# Fitting a helical minibinder to a STAS domain

How can a binder cover a greasy patch that is ringed with positive charge? This site on a STAS domain-containing protein from Eubacteriales sets methionines, isoleucines and tyrosines among lysines. Its nonpolar groups invite burial, while its charged groups need water or a polar partner.

The target sequence is: MIYTQVLGGNSKVYIKVKGYLNNNEIKTFVNDYRDKIKGIKTSKYNLIIDVDPFDADNFSDIKNVCMMFYKTGYKKIYLIDPNNYIMSNIKLNPIEKKMFLKAVKIVNSDLDIK

The starting minibinder, 72 residues long, is: GMSVREQLEEIARRFREYARRGSYEELADLFVELFDLQSENPNLSESERRAIDRLFDLFFEEADRIYRAAQQ

Predicted starting complex, target first:
Amino acid sequence: MIYTQVLGGNSKVYIKVKGYLNNNEIKTFVNDYRDKIKGIKTSKYNLIIDVDPFDADNFSDIKNVCMMFYKTGYKKIYLIDPNNYIMSNIKLNPIEKKMFLKAVKIVNSDLDIK
Amino acid sequence: GMSVREQLEEIARRFREYARRGSYEELADLFVELFDLQSENPNLSESERRAIDRLFDLFFEEADRIYRAAQQ
């Protein structure tokens, strides 16, 4: 499961990832995400990606989702990945890894986000 | 200061140079500059938006090219 919540009162877009992600769920998520962010000024919003344990059919689709997030134009991107599922499963070459680590702030919980 | 268009032209020029040299440290720093330019300028024109999107695509194409070359 992967889903989007727009929390306008806190200027946050919240993404939750958990369980099993097949290609249909990723496609549904992308369509829903794009619909939900159409009406907001994304440069005023932080993106919060909250990751519980999960599996996916194809982790290369996660790279494409990351590209979509970069292009959305958020103020900041935070990753809550305390079990290191994203970093352990997404294979990044040296350039991709450095770009990711410079653009995304990895935190342990929502409480670390101001 | 520099306009968004001037900043994009400078980023594109530096991208071509760093990609030619294979300098991934400089490419990654430049990627952050592009990310910040986008977030600091909420009222981009359509042509500026398209130019930024194209540059993001080029960054990932170059990263993929370097990775594929290293696997050969």

All structures and binding outcomes here are computed rather than measured. Each candidate makes one or two swaps in the parent, the best binder so far. Residues belong to the binder unless identified as the target's.

## 1. Phe60Val + Asp64Tyr

Is the effect of Phe60Val + Asp64Tyr on affinity positive, negative, or null?

Prediction: Strongly negative, so the parent stays.

Phe60, on helix 3, lies against target Met67, Tyr70 and Met99, whereas valine reaches only the first of these. Position 64 just grazes target Asn93 before and after. Valine is probably too short here, though the two swaps are not separated.

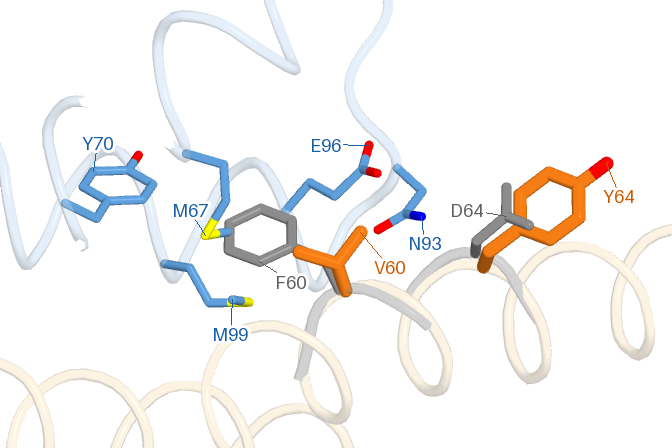
Phe60Val + Asp64Tyr near target Met67, Tyr70, Asn93 and Met99, with old side chains gray, new ones orange and target residues blue. Only one of the repeated predictions is pictured each time, with dashes for its possible hydrogen bonds; the discussion ignores those that don't recur across predictions.

## 2. Gln38Asp + Arg49Tyr

Could you say whether Gln38Asp + Arg49Tyr is favorable for binding?

Prediction: No, highly unfavorable. Neither swap is kept.

Gln38, on helix 2, hydrogen-bonds to the backbone of target Tyr70 and rests against target Gly73. Arg49, on helix 3, skims target Lys71. The candidate cannot be placed reliably on the target. Aspartate lacks glutamine's hydrogen-bond donor, which may matter, but the tyrosine could also contribute.

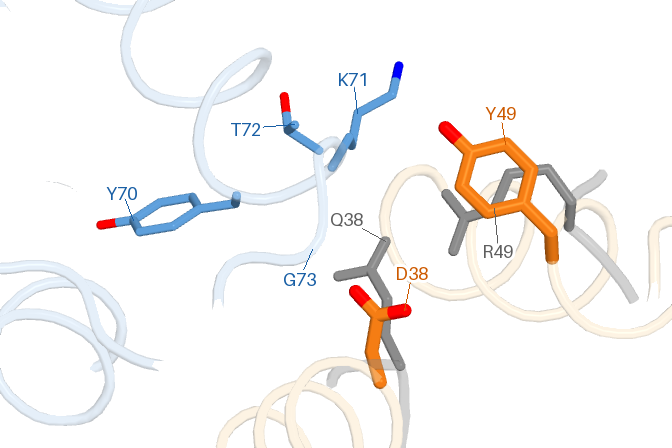
Gln38Asp + Arg49Tyr beside target Tyr70, Lys71, Thr72 and Gly73.

## 3. Pro42Arg + Asp53Asn

Is Pro42Arg + Asp53Asn worth making?

Prediction: Not for binding; little change is expected, and the parent stays.

Pro42, in a loop, brushes target Ser43. Arginine reaches target Lys44 but brings its positive charge close to that residue and target Lys41. On helix 3, Asn53 settles against target Lys71, which aspartate only grazed. Added contact and repulsion may cancel.

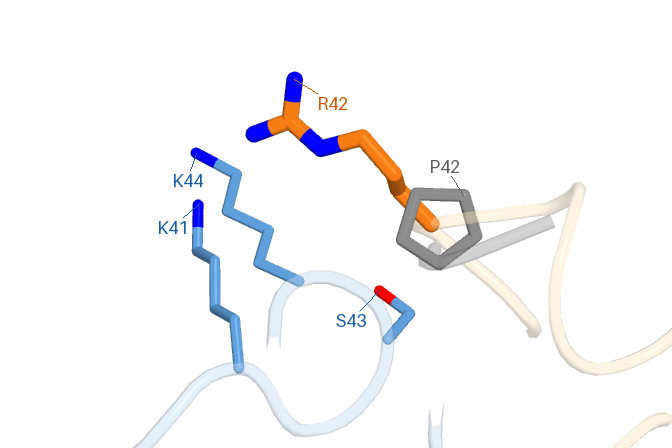
Pro42Arg with target Lys41, Ser43 and Lys44.

## 4. Ser39Phe

Would Ser39Phe make the binder better?

Prediction: Probably not; it looks far worse and is dropped.

Ser39, on helix 2, lightly touches target Ser43, Gly73, Tyr74 and Lys75. With phenylalanine, no dependable binding arrangement emerges. This lone swap suggests there is too little room for a ring.

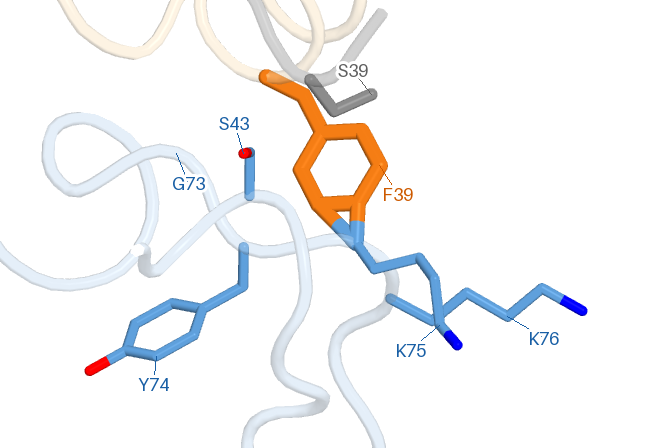
Ser39Phe among target Ser43, Gly73, Tyr74 and Lys75.

## 5. Phe56His + Ile66Arg

Does Phe56His + Ile66Arg improve binding, or is it a liability?

Prediction: It is a serious liability, and the parent stays.

Both positions are on helix 3, where Phe56 covers target Tyr70 and Lys71, and Ile66 meets target Ile95. The candidate's placement is uncertain. Making these nonpolar contacts polar or charged is plausibly costly, though neither swap can be singled out.

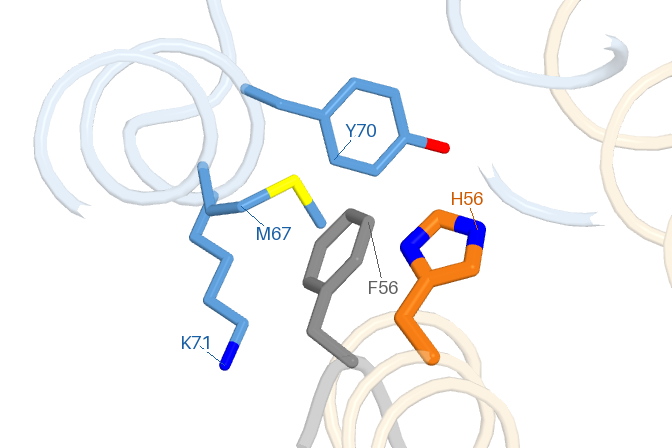
Phe56His beside target Met67, Tyr70 and Lys71.

## 6. Glu25Asp + Phe35His

What is the net effect on binding when the parent receives Glu25Asp + Phe35His?

Prediction: A net loss, so the pair is set aside.

On helix 2, Asp25 preserves glutamate's packing and salt bridge with target Lys98. His35 trades phenylalanine's contacts with target Tyr70 and Ile77 for a hydrogen bond to the backbone of target Tyr74. That bond may not repay the lost nonpolar contact.

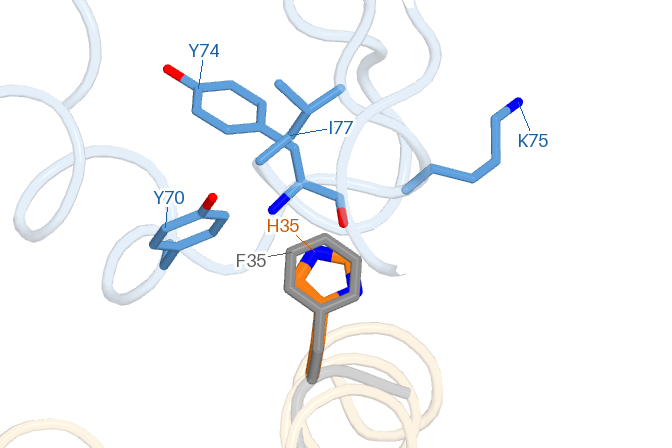
Phe35His with target Tyr70, Tyr74 and Ile77.

## 7. Phe60Met

Is the effect of Phe60Met on affinity positive, negative, or null?

Prediction: Positive. This candidate becomes the parent.

Methionine keeps contact with target Met67 and Met99 while giving up target Tyr70. Elsewhere, Tyr24 gains contact with target Lys98. Unlike valine, methionine is long and flexible, which may let it fit well against both target methionines.

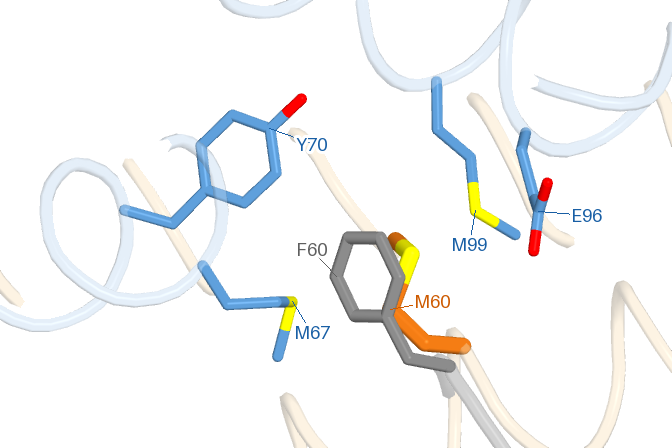
Phe60Met among target Met67, Tyr70 and Met99.

## 8. Phe56Trp + Ala63Val

Could you say whether Phe56Trp + Ala63Val favors binding?

Prediction: No, it is very unfavorable and is not kept.

Trp56 adds target Met67 to its neighbors, but Asp53 loses its packing against target Lys71. Further along helix 3, Val63 still meets target Ile95 and Met99, yet alanine's backbone hydrogen bond to target Asn93 disappears. Extra bulk at either position may shift the helix.

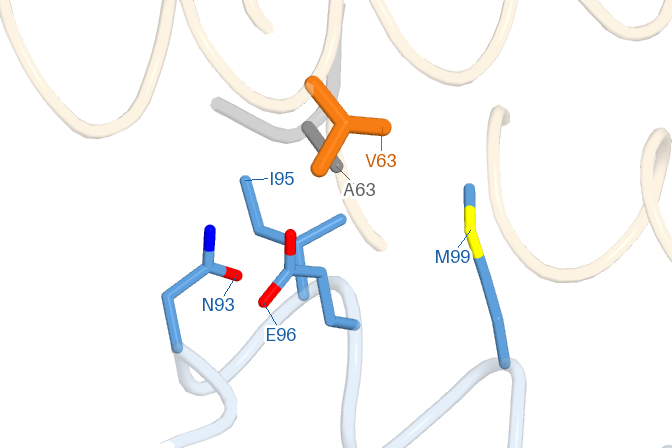
Ala63Val near target Asn93, Ile95 and Met99.

## 9. Phe31Met + Asp57Trp

Is Phe31Met + Asp57Trp worth making?

Prediction: Probably not; binding is expected to fall sharply. The parent stays.

Phe31, on helix 2, nestles among target Tyr70, Met99 and Ala103. Asp57, on helix 3, forms a salt bridge with target Lys71. The candidate yields no trustworthy complex, perhaps because it removes an aromatic contact and a charge pair together.

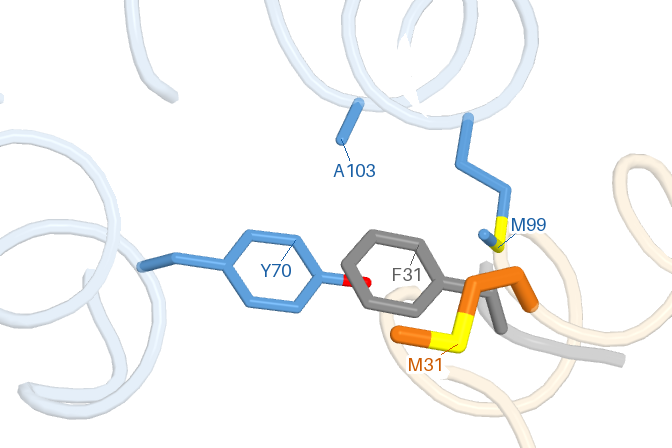
Phe31Met with target Tyr70, Met99 and Ala103.

## 10. Glu25Asp

Would Glu25Asp alone make the binder better?

Prediction: Probably not; it looks about the same, and Glu25 stays.

In this parent, Glu25 forms salt bridges with target Lys98 and Lys102, and the shorter acid keeps only the first. Tyr24 gains contact with target Pro94, while Met60 loses target Met99. This tolerance points to Phe35His as the likelier cause of candidate 6's loss.

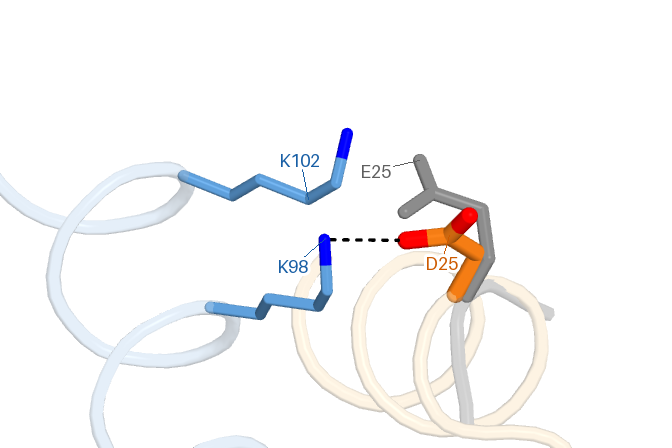
Glu25Asp beside target Lys98 and Lys102.

## 11. Phe31Trp + Ile66Leu

Does Phe31Trp + Ile66Leu improve binding, or is it a liability?

Prediction: It is a major liability and is discarded.

Trp31 retains target Tyr70 and Met99 but loses target Ala103, which Phe35 picks up. Leu66 gives up isoleucine's contact with target Ile95. Tyr24 and Glu25 also stop packing against target Lys98, as does Ala28 against target Lys102. Both swaps preserve nonpolar character, so shape is the likely problem.

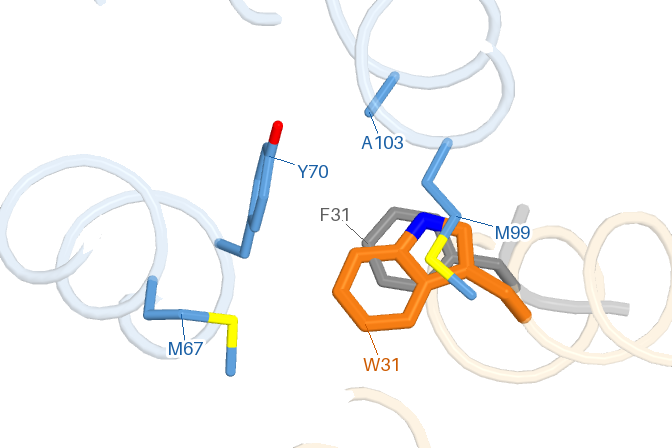
Phe31Trp among target Met67, Tyr70, Met99 and Ala103.

## 12. Phe35Pro + Arg49Gly

What is the net effect of Phe35Pro + Arg49Gly on binding?

Prediction: A large net loss, leaving the parent in place.

In the parent, Phe35 leans on target Ile77 and Arg49 hydrogen-bonds to the backbone of target Lys71. Where the candidate would sit is unclear. Proline and glycine both tend to destabilize helices, so the damage may extend to the binder's fold.

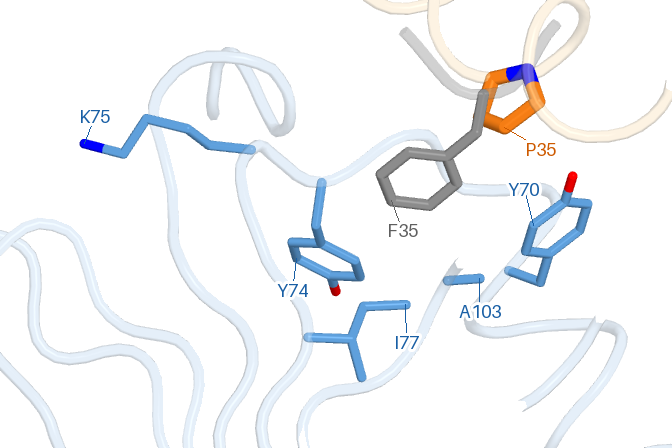
Phe35Pro near target Tyr70, Ile77 and Ala103.

## 13. Gln38Asn + Arg49Lys

Is the effect of Gln38Asn + Arg49Lys on affinity positive, negative, or null?

Prediction: Positive. Both swaps are carried forward.

Asn38 gives up glutamine's packing against target Lys71 and Gly73, but hydrogen-bonds to the target backbone at Lys71 as well as Tyr70. Lys49 loses arginine's bond to target Lys71. Phe35 gains contact with target Tyr70 and Ala103, and Ser39 with target Gly73, while Glu25 loses packing against target Lys98. The shorter amide may seat helix 2 better, although the gain belongs to the pair.

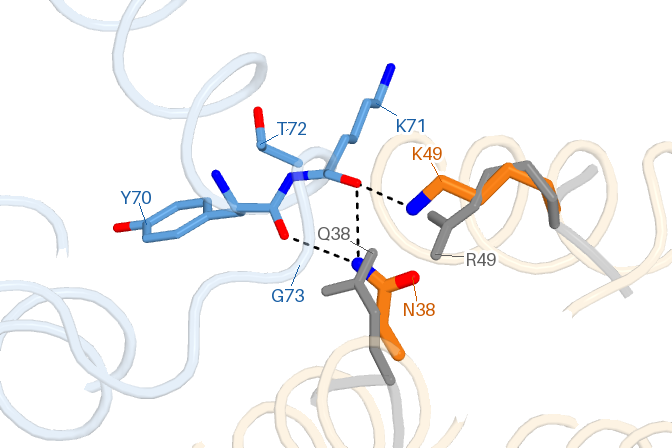
Gln38Asn + Arg49Lys beside target Tyr70, Lys71 and Gly73.

## 14. Tyr24Thr + Val32Gly

Could you say whether Tyr24Thr + Val32Gly is favorable for binding?

Prediction: Yes, favorable. This is the new parent.

Both helix 2 residues shrink. Tyr24 spans target Pro94, Ile95 and Lys98, while threonine keeps only the isoleucine. Gly32 scarcely reaches target Lys102, where valine rested. Ala63 gains target Met99, but Glu25 loses its salt bridge to target Lys102, Phe31 loses target Ala103, and Phe35 loses target Tyr70. These contacts do not explain the gain.

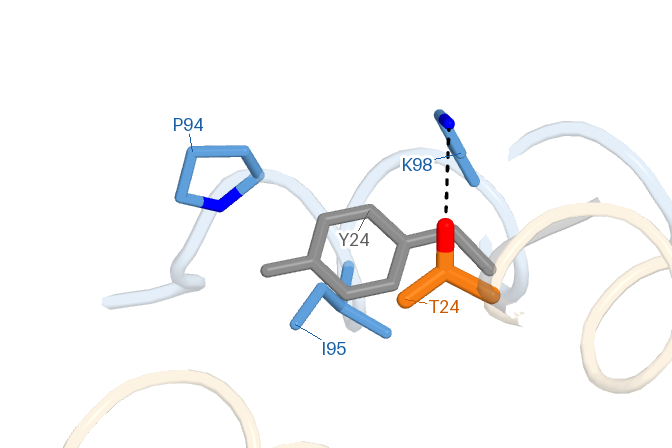
Tyr24Thr with target Pro94, Ile95 and Lys98.

## 15. Ser39Gly + Met60Tyr

Is Ser39Gly + Met60Tyr worth making?

Prediction: Probably, yes. A gain in binding is expected, and both swaps are kept.

Gly39 has the same glancing contacts as serine. Tyr60 leaves target Met99, keeps target Met67, and adds target Tyr70 and Lys63, including a hydrogen bond to that lysine's backbone. Phe35 regains target Tyr70, and Asn38 meets target Gly73. A ring with a polar tip plausibly suits position 60, but glycine may contribute too.

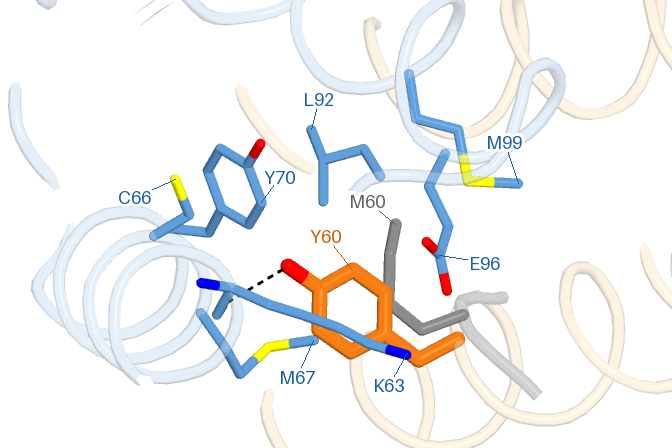
Met60Tyr among target Lys63, Met67, Tyr70 and Met99.

## 16. Ser45Thr

Would Ser45Thr make the binder better?

Prediction: Probably not; it looks essentially unchanged, so Ser45 stays.

Neither residue at this loop position makes lasting contact with the target, so the added methyl group presumably has little to act on.

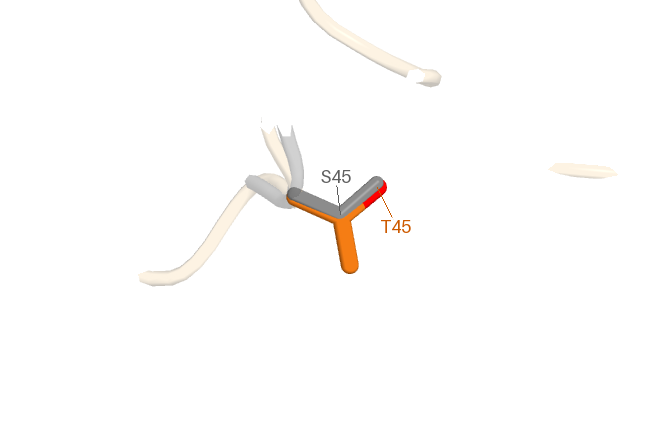
Ser45Thr, with no target residue near enough to be drawn.

## 17. Tyr67Ile

Does Tyr67Ile improve binding, or is it a liability?

Prediction: Neither; it is roughly neutral, and the parent stays.

On helix 3, isoleucine keeps tyrosine's contacts with target Asn93 and Pro94 and adds target Ile95. However, Ala63 loses its backbone hydrogen bond to target Asn93 and its contact with target Met99. These changes may offset each other.

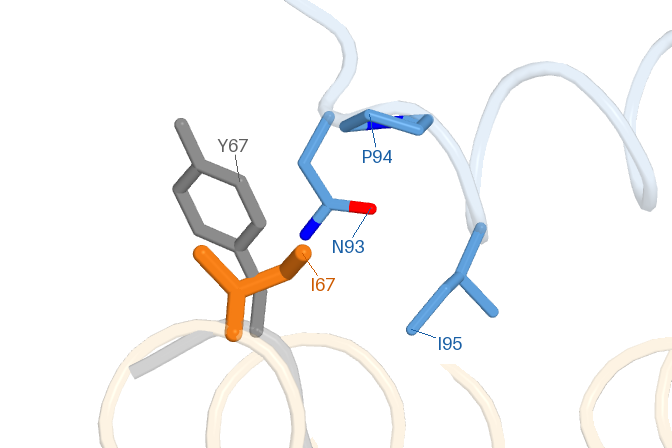
Tyr67Ile beside target Asn93, Pro94 and Ile95.

## What this target wants

The best design is candidate 15, predicted to bind far better than the start and to form a confidently modelled interface. It carries Tyr24Thr + Val32Gly + Gln38Asn + Ser39Gly + Arg49Lys + Phe60Tyr.

Its sequence is: GMSVREQLEEIARRFREYARRGSTEELADLFGELFDLNGENPNLSESEKRAIDRLFDLFYEEADRIYRAAQQ

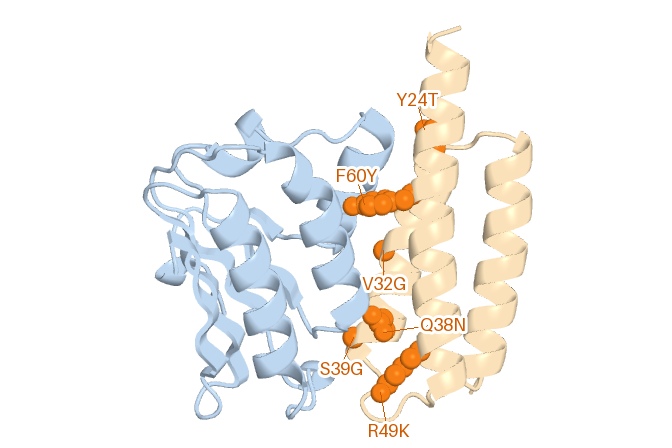
The final complex, with the target pale blue, the binder pale orange and side chains that differ from the start as orange spheres.

The predictions favor a nonpolar core on helices 2 and 3. Phe31, Phe35, Phe56 and Phe59 together cover target Met67, Tyr70, Ile77, Met99 and Ala103, while Ile66 meets target Ile95. Position 60 appears to need reach, as methionine or tyrosine provides.

Around that core, the favored design pairs acids with lysines: Glu25 with target Lys98 and Lys102, Asp29 with target Lys102, and Asp57 with target Lys71. Either acid serves at position 25. A neutral amide at 38 bonds to the target backbone, and small residues sit at 24, 28, 32, 39 and 63.

The clearest predicted thing to avoid is a bulky ring at 39. Paired swaps, whose individual effects remain uncertain, also caution against valine at 60, aspartate at 38, histidine or proline in the core, tryptophan at 31, 56 or 57, and replacing Ala63 or Ile66.